# Side-chain preferences of a minibinder against bacteriophage Gp15

The site on bacteriophage Gp15 protein poses a problem of mixed chemistry. Its helices present methionine, leucine and aromatic side chains among glutamates and arginines, so a binder has to cover nonpolar surface while accommodating the charges beside it.

Target sequence: MNPLIEDLPVTVWLDGVEYPMNTDFRTSIEFETCMMDPKLTYEARQEKALVLYFGGIPRDVEAALEAILAFYRCDPDFSIEQAQEEPTKPERPIYSYERDFKYIYASFLEQYGIDLYATEYLHWWKFKAMFESLNDTTQMKKIMGYRCAKPEKGMSQEQKNEIKRLHRIWDLPLNEVDQAEEDEFTKILMGDGNIDAFLAQSRE

Starting binder sequence: GLELTQDEKGKLILTQGDDDSDDNLSAAERVLLAKIKKKVKIYNARFEEAGEETEELAELRKIVALLVKLFIIRKYVFLSR

Here is the predicted structure of the unmutated complex.
Amino acid sequence: MNPLIEDLPVTVWLDGVEYPMNTDFRTSIEFETCMMDPKLTYEARQEKALVLYFGGIPRDVEAALEAILAFYRCDPDFSIEQAQEEPTKPERPIYSYERDFKYIYASFLEQYGIDLYATEYLHWWKFKAMFESLNDTTQMKKIMGYRCAKPEKGMSQEQKNEIKRLHRIWDLPLNEVDQAEEDEFTKILMGDGNIDAFLAQSRE
Amino acid sequence: GLELTQDEKGKLILTQGDDDSDDNLSAAERVLLAKIKKKVKIYNARFEEAGEETEELAELRKIVALLVKLFIIRKYVFLSR
């Protein structure tokens, strides 16, 4: 529908039941951290995501995760269609809520007069729109620009050197490969072959 | 994108769009996708042996479906930054 004239979502319908969601921007930042944490098993990430947004585990876990993704991507229709993905090569992230917290805080204060640490509540979709609308005078926007800049053949050597220098200062690390141990069920499936013993144990 | 479906016989089919081909995935994404593919192979092999979806296989299918959703979510989070 049209989110400009309708209230932003604070609940979601799962199997005909209306569930409140934690829609504060901090919840969605914790969700990002959880999904990208190489030390968490995939089961742990799933459980943390559900607890973050719903305060517990809804009966229909699959529908709940679909709703979380739709909410996280600011989709007013809550469609399950996957967002169109960017081209092809892995890139460094251009921002990090953890590493850039000083610049995000200062930029929101400068541009919007909002003290993010003092704010009791800010809906994720509002935060995301404000973040994406930071203008060129804010330090956060400048830093993201430095990370996106690419040397091009039409540039002077001085310009290319400055681009390289700013990357050395400001670049974020690549995300780590997931390192968490496989959960017990997955280990059984991949090599053990004793799924019946596992499922019998799970029924206690 | 990545999609999990079942054919008319009940076997799991994992479909990769062009954006999820191995050349377009990060190392972390390739590792997770490989784990998903292994579970699909196990499911299909045991489904063939049993001739039906047992209670154990239904649970495995739920796990695989959730891992596919986790892959999609994680990739979206990564690309959003």
């Amino acid at each position: 529908m049209n989110p400009l004239i309708e209230d932003l979502p604070v609940t979601v319908w799962l199997d005909g039941v209306e569930y409140p969601m934690n829609t504060d921007f901090r919840t969605s930042i914790e969700f990002e951290t959880c999904m990208m944490d190489p030390k968490l098993t995939y089961e742990a990430r799933q459980e943390k995501a559900l607890v973050l947004y719903f305060g517990g585990i809804p009966r229909d876990v699959e529908a709940a995760l679909e709703a979380i993704l739709a909410f996280y991507r600011c989709d007013p229709d809550f469609s399950i269609e996957q967002a169109q993905e960017e081209p092809t090569k892995p890139e460094r992230p251009i921002y990090s809520y953890e590493r850039d917290f000083k610049y995000i805080y200062a930029s929101f204060l400068e541009q919007y007069g909002i003290d993010l640490y003092a704010t009791e509540y800010l809906h994720w979709w509002k935060f995301k729109a404000m973040f994406e609308s930071l203008n060129d005078t804010t330090q956060m926007k400048k830093i993201m620009g430095y990370r996106c800049a690419k040397p091009e053949k039409g540039m002077s050597q001085e310009q290319k050197n400055e681009i390289k220098r700013l990357h050395r200062i400001w670049d974020l690390p690549l995300n780590e490969v997931d390192q968490a141990e496989e959960d017990e069920f997955t280990k059984i499936l991949m090599g053990d072959g004793n799924i019946d013993a596992f499922l019998a144990q799970s029924r206690e | 994108g990545l999609e999990l479906t079942q054919d008319e016989k009940g076997k799991l089919i994992l479909t990769q769009g062009d954006d999820d081909s191995d050349d377009n995935l990060s190392a972390a994404e390739r590792v997770l996708l490989a784990k998903i593919k292994k579970k699909v192979k196990i499911y299909n092999a045991r489904f063939e042996e049993a001739g039906e979806e047992t209670e154990e296989l239904a649970e495995l299918r739920k796990i695989v479906a959730l891992l596919v959703k986790l892959f999609i979510i994680r990739k979206y989070v990564f690309l959003s930054r």

The 81-residue binder meets Gp15 mainly through its helix 2, with further contacts from helix 1 and its C-terminus. Each step makes one edit to the parent sequence, meaning the best design so far, and is judged against it. All structures and binding effects here are computed rather than measured, and may be mistaken.

## The C-terminal part of helix 2 and the edge of helix 1

Step 1 makes R74H in helix 2, and the modelled interface deteriorates, so the edit is dropped. The binder's arginine lies against target M36 and forms a salt bridge with target D178, although it also sits near the like charge of target R45. The histidine variant cannot be placed reliably. A shorter, mostly neutral ring may give up the salt bridge without offering good packing in return.

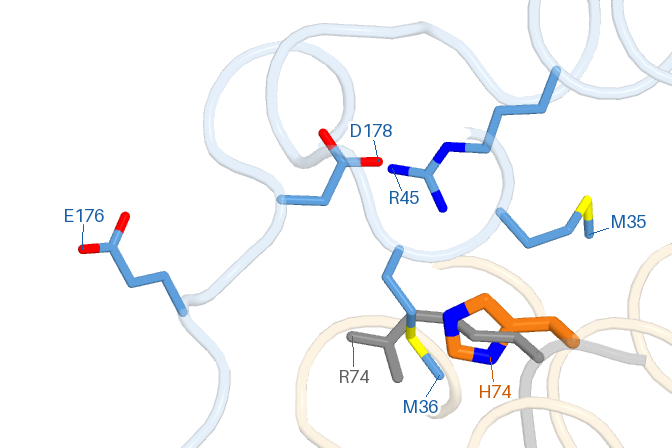
R74H near target M36, R45 and D178, with the old side chain in gray, the new one in orange and target residues in blue. Here and below, any dashes link polar atoms that lie close in one sampled model; a bond that most other predictions lack is treated as absent in the text.

Step 2 makes F78R, a turn further along, and the modelled interface improves, so the edit enters the parent sequence. Phenylalanine touches target M36 and N175, whereas arginine keeps only M36, and the binder shifts. A charged, flexible side chain may suit this end of the helix better than a ring, but the contacts alone do not explain the gain.

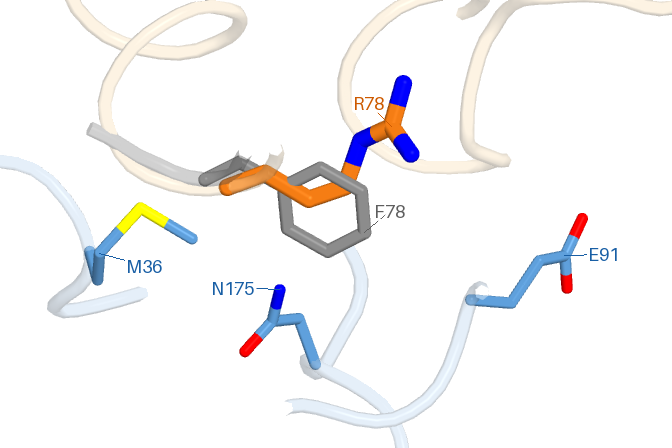
F78R with target M36, E91 and N175.

With V77R in step 3, the modelled interface deteriorates sharply, and valine stays. In the parent, this helix 2 residue nestles among target E32, M36 and Y72. The variant yields no dependable pose, but a long, charged side chain probably cannot fit a space suited to a small nonpolar one.

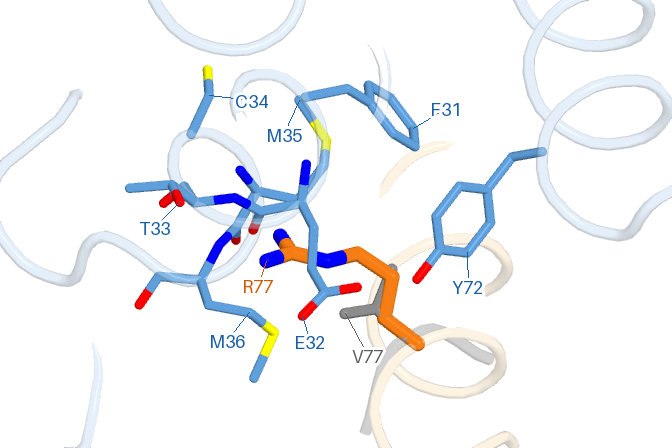
V77R laid onto the parent's pose, among target F31, E32, M35, M36 and Y72.

A27Y, in step 4, leaves the modelled interface about the same and is not kept. Alanine in helix 1 only grazes target V177, while tyrosine rests against it and the pose moves. The added contact brings no evident benefit, perhaps because it is peripheral.

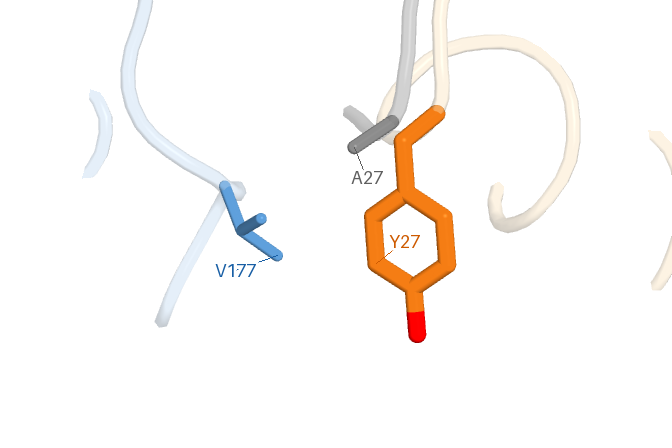
A27Y beside target V177.

Step 5 tries V77W in helix 2; the modelled interface deteriorates greatly, and the edit is discarded. No trustworthy arrangement replaces valine's contacts with target E32, M36 and Y72. Since uncharged tryptophan fails as arginine does, bulk is the likeliest shared cause.

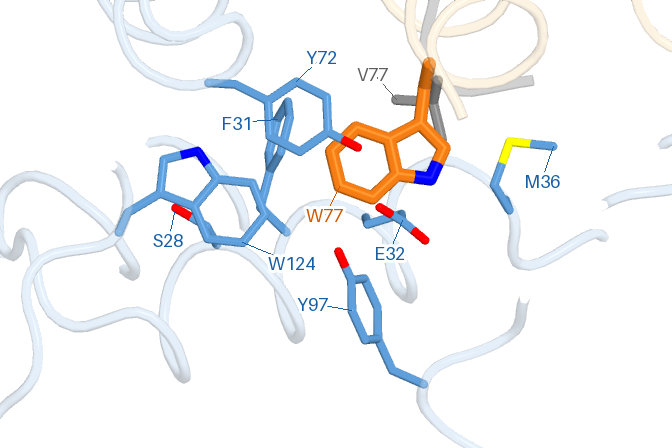
V77W laid onto the parent's pose, with target F31, E32, M36, Y72, Y97 and W124.

Step 6 tries R74M; the modelled interface improves greatly, and the edit is carried forward. Arginine's salt bridge to target D178, its hydrogen bond to the target M35 backbone and its contact with target M36 give way to methionine packing against target Y42. The like-charge pairing with target R45 also disappears. Relief of that repulsion may help, but the histidine result suggests that a flexible, nonpolar replacement matters too.

Elsewhere, binder A27 and V77 gain contacts with target E181 and F31 respectively, and binder A28 gains a backbone hydrogen bond with target Y42. Binder L67 leaves that tyrosine, and binder R81 loses its hydrogen bond to target N175.

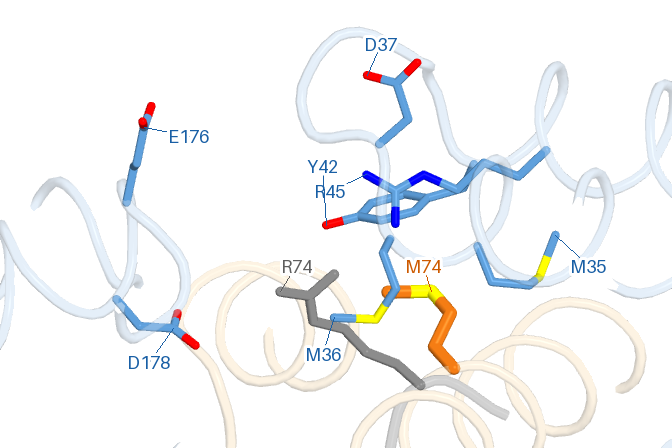
R74M with target M35, M36, Y42, R45 and D178.

## Along helix 2 and the loop before helix 1

After L66A in step 7, the modelled interface improves, and alanine joins the parent sequence. This helix 2 position gives up leucine's packing against target V61 and E62 but keeps a backbone hydrogen bond with target Q46. Binder A65 now reaches target E62, and binder Y76 hydrogen-bonds to target R73. The smaller side chain may let the helix settle more favorably.

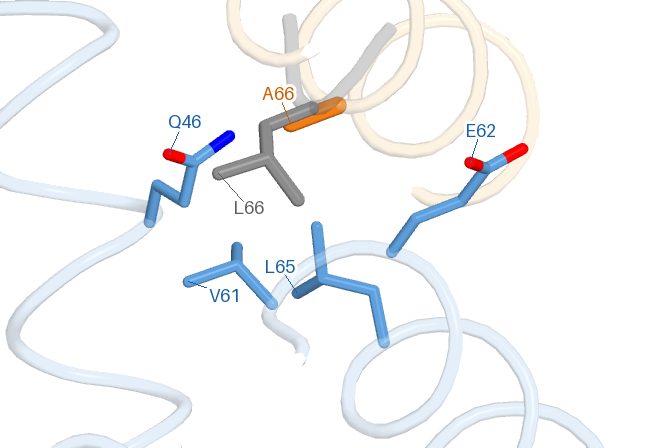
L66A with target Q46, V61, E62 and L65.

Step 8, D19E, makes no appreciable difference to the modelled interface and is set aside. The binder's loop aspartate brushes target Q84 and T88, and glutamate brushes only Q84. The charge is conserved, and the extra length finds no firm partner.

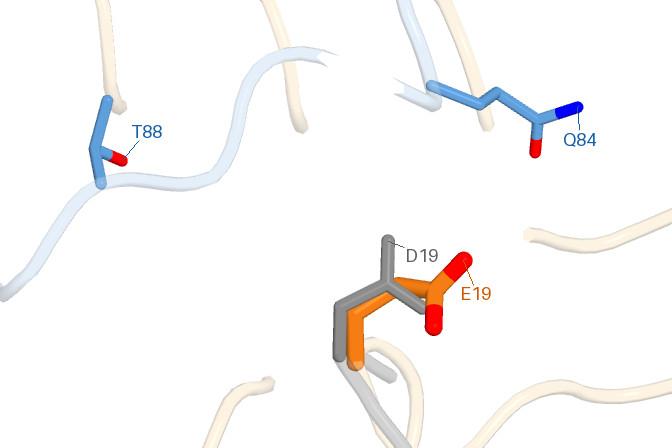
D19E near target Q84 and T88.

Under M74L in step 9, the modelled interface holds steady, so methionine remains. Methionine packs against target Y42 and R45, and leucine against target M35 and Y42, while the hydrogen bond from binder Y76 to target R73 is lost. This helix 2 position appears to need nonpolar, aliphatic character more than methionine itself.

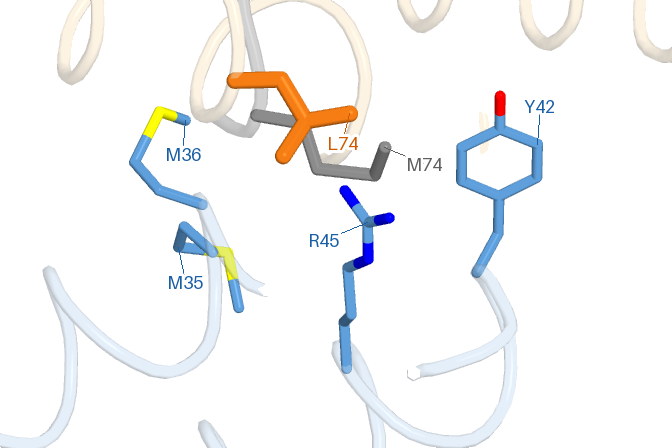
M74L among target M35, M36, Y42 and R45.

Step 10 introduces D23L, which leaves the modelled interface much as it was and is not adopted. Aspartate in the binder's loop skims target P90, whereas leucine finds no lasting contact, so its nonpolar surface apparently goes unused. The bond between binder Y76 and target R73 again disappears at no clear cost.

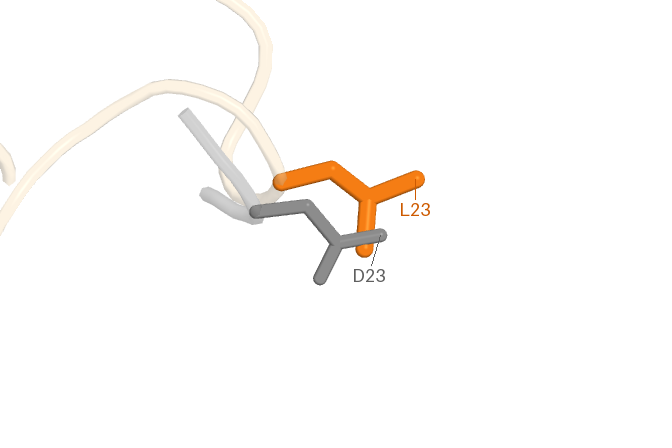
D23L, with no target residue close enough to be drawn.

## The surface around target Y42

In step 11, K35A in helix 1 improves the modelled interface and becomes part of the parent sequence. Lysine forms a salt bridge with target E43, whereas alanine sits against target Y42. Binder L67 regains that tyrosine, and binder A66 now packs against target V61 and E62.

In exchange, the backbone hydrogen bonds of binder A28 and A66 with target Y42 and Q46 are lost, as is a salt bridge from binder R30 to target E182. Closer packing around a small side chain plausibly outweighs these polar contacts, which must compete with water.

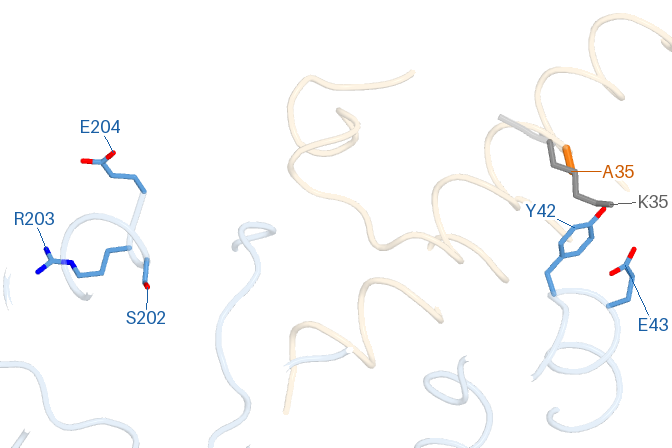
K35A with target Y42, E43 and S202 to E204.

L70E follows in step 12, with the modelled interface essentially unchanged, and leucine is retained. This helix 2 leucine contacts target M35, Y42 and Q46. Glutamate keeps the latter two, hydrogen-bonds to Q46 and forms a salt bridge with target R45. However, binder A66 and K69 lose, respectively, their packing and salt bridge with target E62, and binder L2 loses a backbone hydrogen bond with target Q84. The new polar partners seem only to offset these losses and the cost of partly burying a charge.

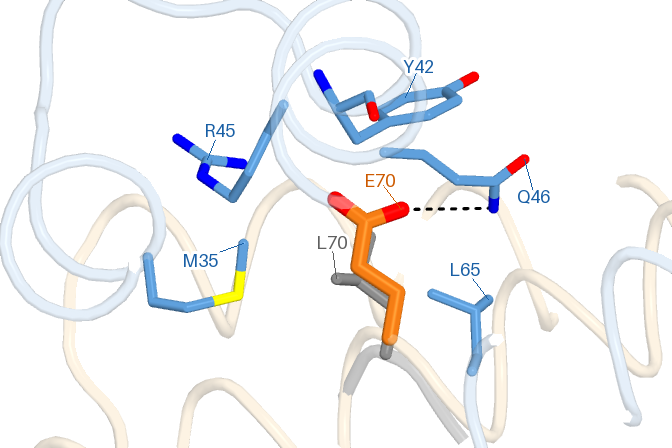
L70E with target M35, Y42, R45, Q46 and L65.

With L67S in step 13, the modelled interface neither improves nor deteriorates noticeably, and the parent stands. Leucine in helix 2 leans on target Y42, while serine makes no persistent contact. The loss may be tolerable because several other binder residues cover the same ring.

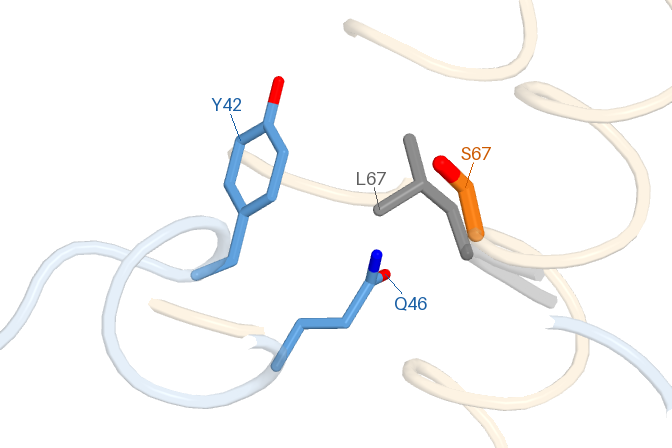
L67S beside target Y42 and Q46.

## The loops and the flank of helix 2

N24L, in step 14, has little effect on the modelled interface and is left out. Neither asparagine nor leucine engages the target consistently from this loop position, which fits the neutral result.

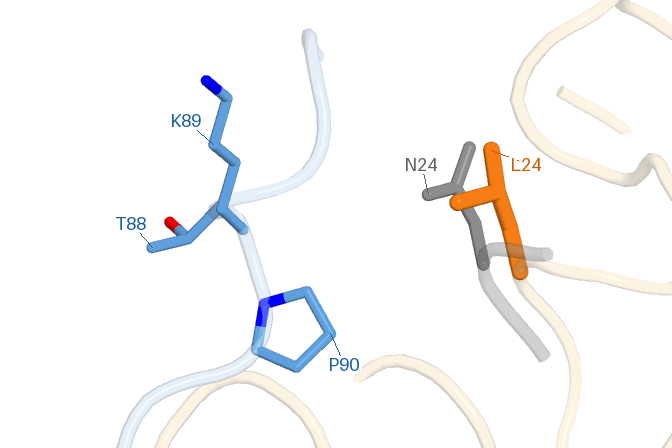
N24L with target T88, K89 and P90.

Step 15 places R81Y at the binder's C-terminus, and the modelled interface stays level, so arginine remains. Arginine touches only target M36. Tyrosine lies against target E32, M36 and Y95 and hydrogen-bonds to E32, while binder A27 picks up target E181. The contacts do not explain why this richer network brings no advantage.

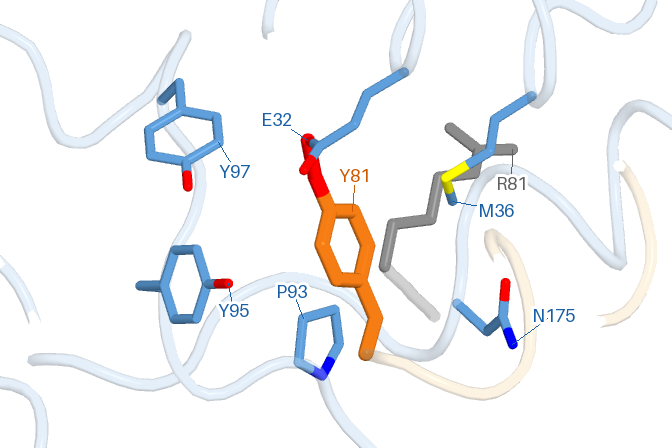
R81Y with target E32, M36, P93 and Y95.

In step 16, L67I gives a modelled interface comparable to the parent's and is not carried forward. Both isomers reach target Y42 from helix 2. Binder I73 gains target I80, while binder V31 loses target Y42 and binder A66 loses target V61 and E62. Together with the serine result, this suggests that position 67 is permissive.

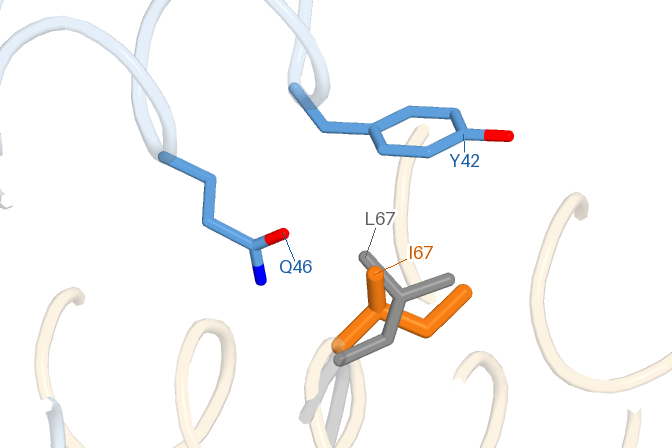
L67I beside target Y42 and Q46.

## The whole interface

The best design overall carries K35A+L66A+R74M+F78R. Its modelled interface improves greatly on that of the starting design, and its pose is predicted with confidence.

Final binder sequence: GLELTQDEKGKLILTQGDDDSDDNLSAAERVLLAAIKKKVKIYNARFEEAGEETEELAELRKIVAALVKLFIIMKYVRLSR

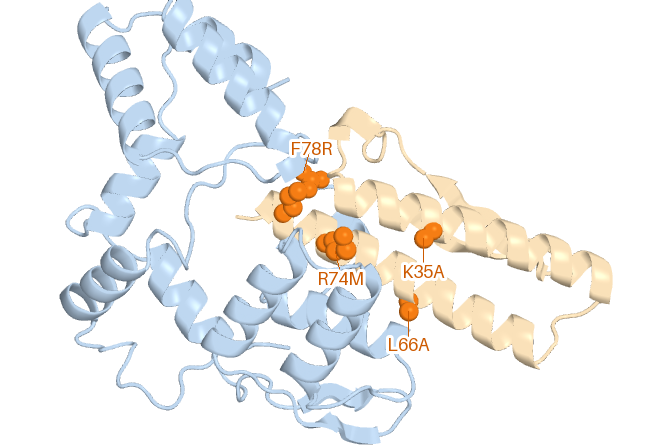
The final complex, with the target in pale blue, the binder in pale orange and side chains that differ from the start as orange spheres.

The predictions favor a binder that lays a nonpolar face of helix 2 across Gp15. Binder I73 covers target F31, M35, L65 and L69, binder V77 fits among target F31, E32, M35, M36 and Y72, and binder Y76 lies against a patch that includes target L69, Y72 and R73. Binder K69 adds a salt bridge to target E62. Of these four positions, only 77 is tested by edits, and it favors compact valine over bulky arginine or tryptophan.

Around this core, the models prefer methionine or leucine at binder position 74, alanine at 35 and 66, and arginine over phenylalanine at 78. Position 70 accepts either leucine or a glutamate that pairs with target R45. The substitutions tried at binder positions 19, 23, 24, 27, 67 and 81 matter little, even when they add contacts. For predicted binding, the main things to avoid are a large side chain at binder position 77 and arginine or histidine at 74.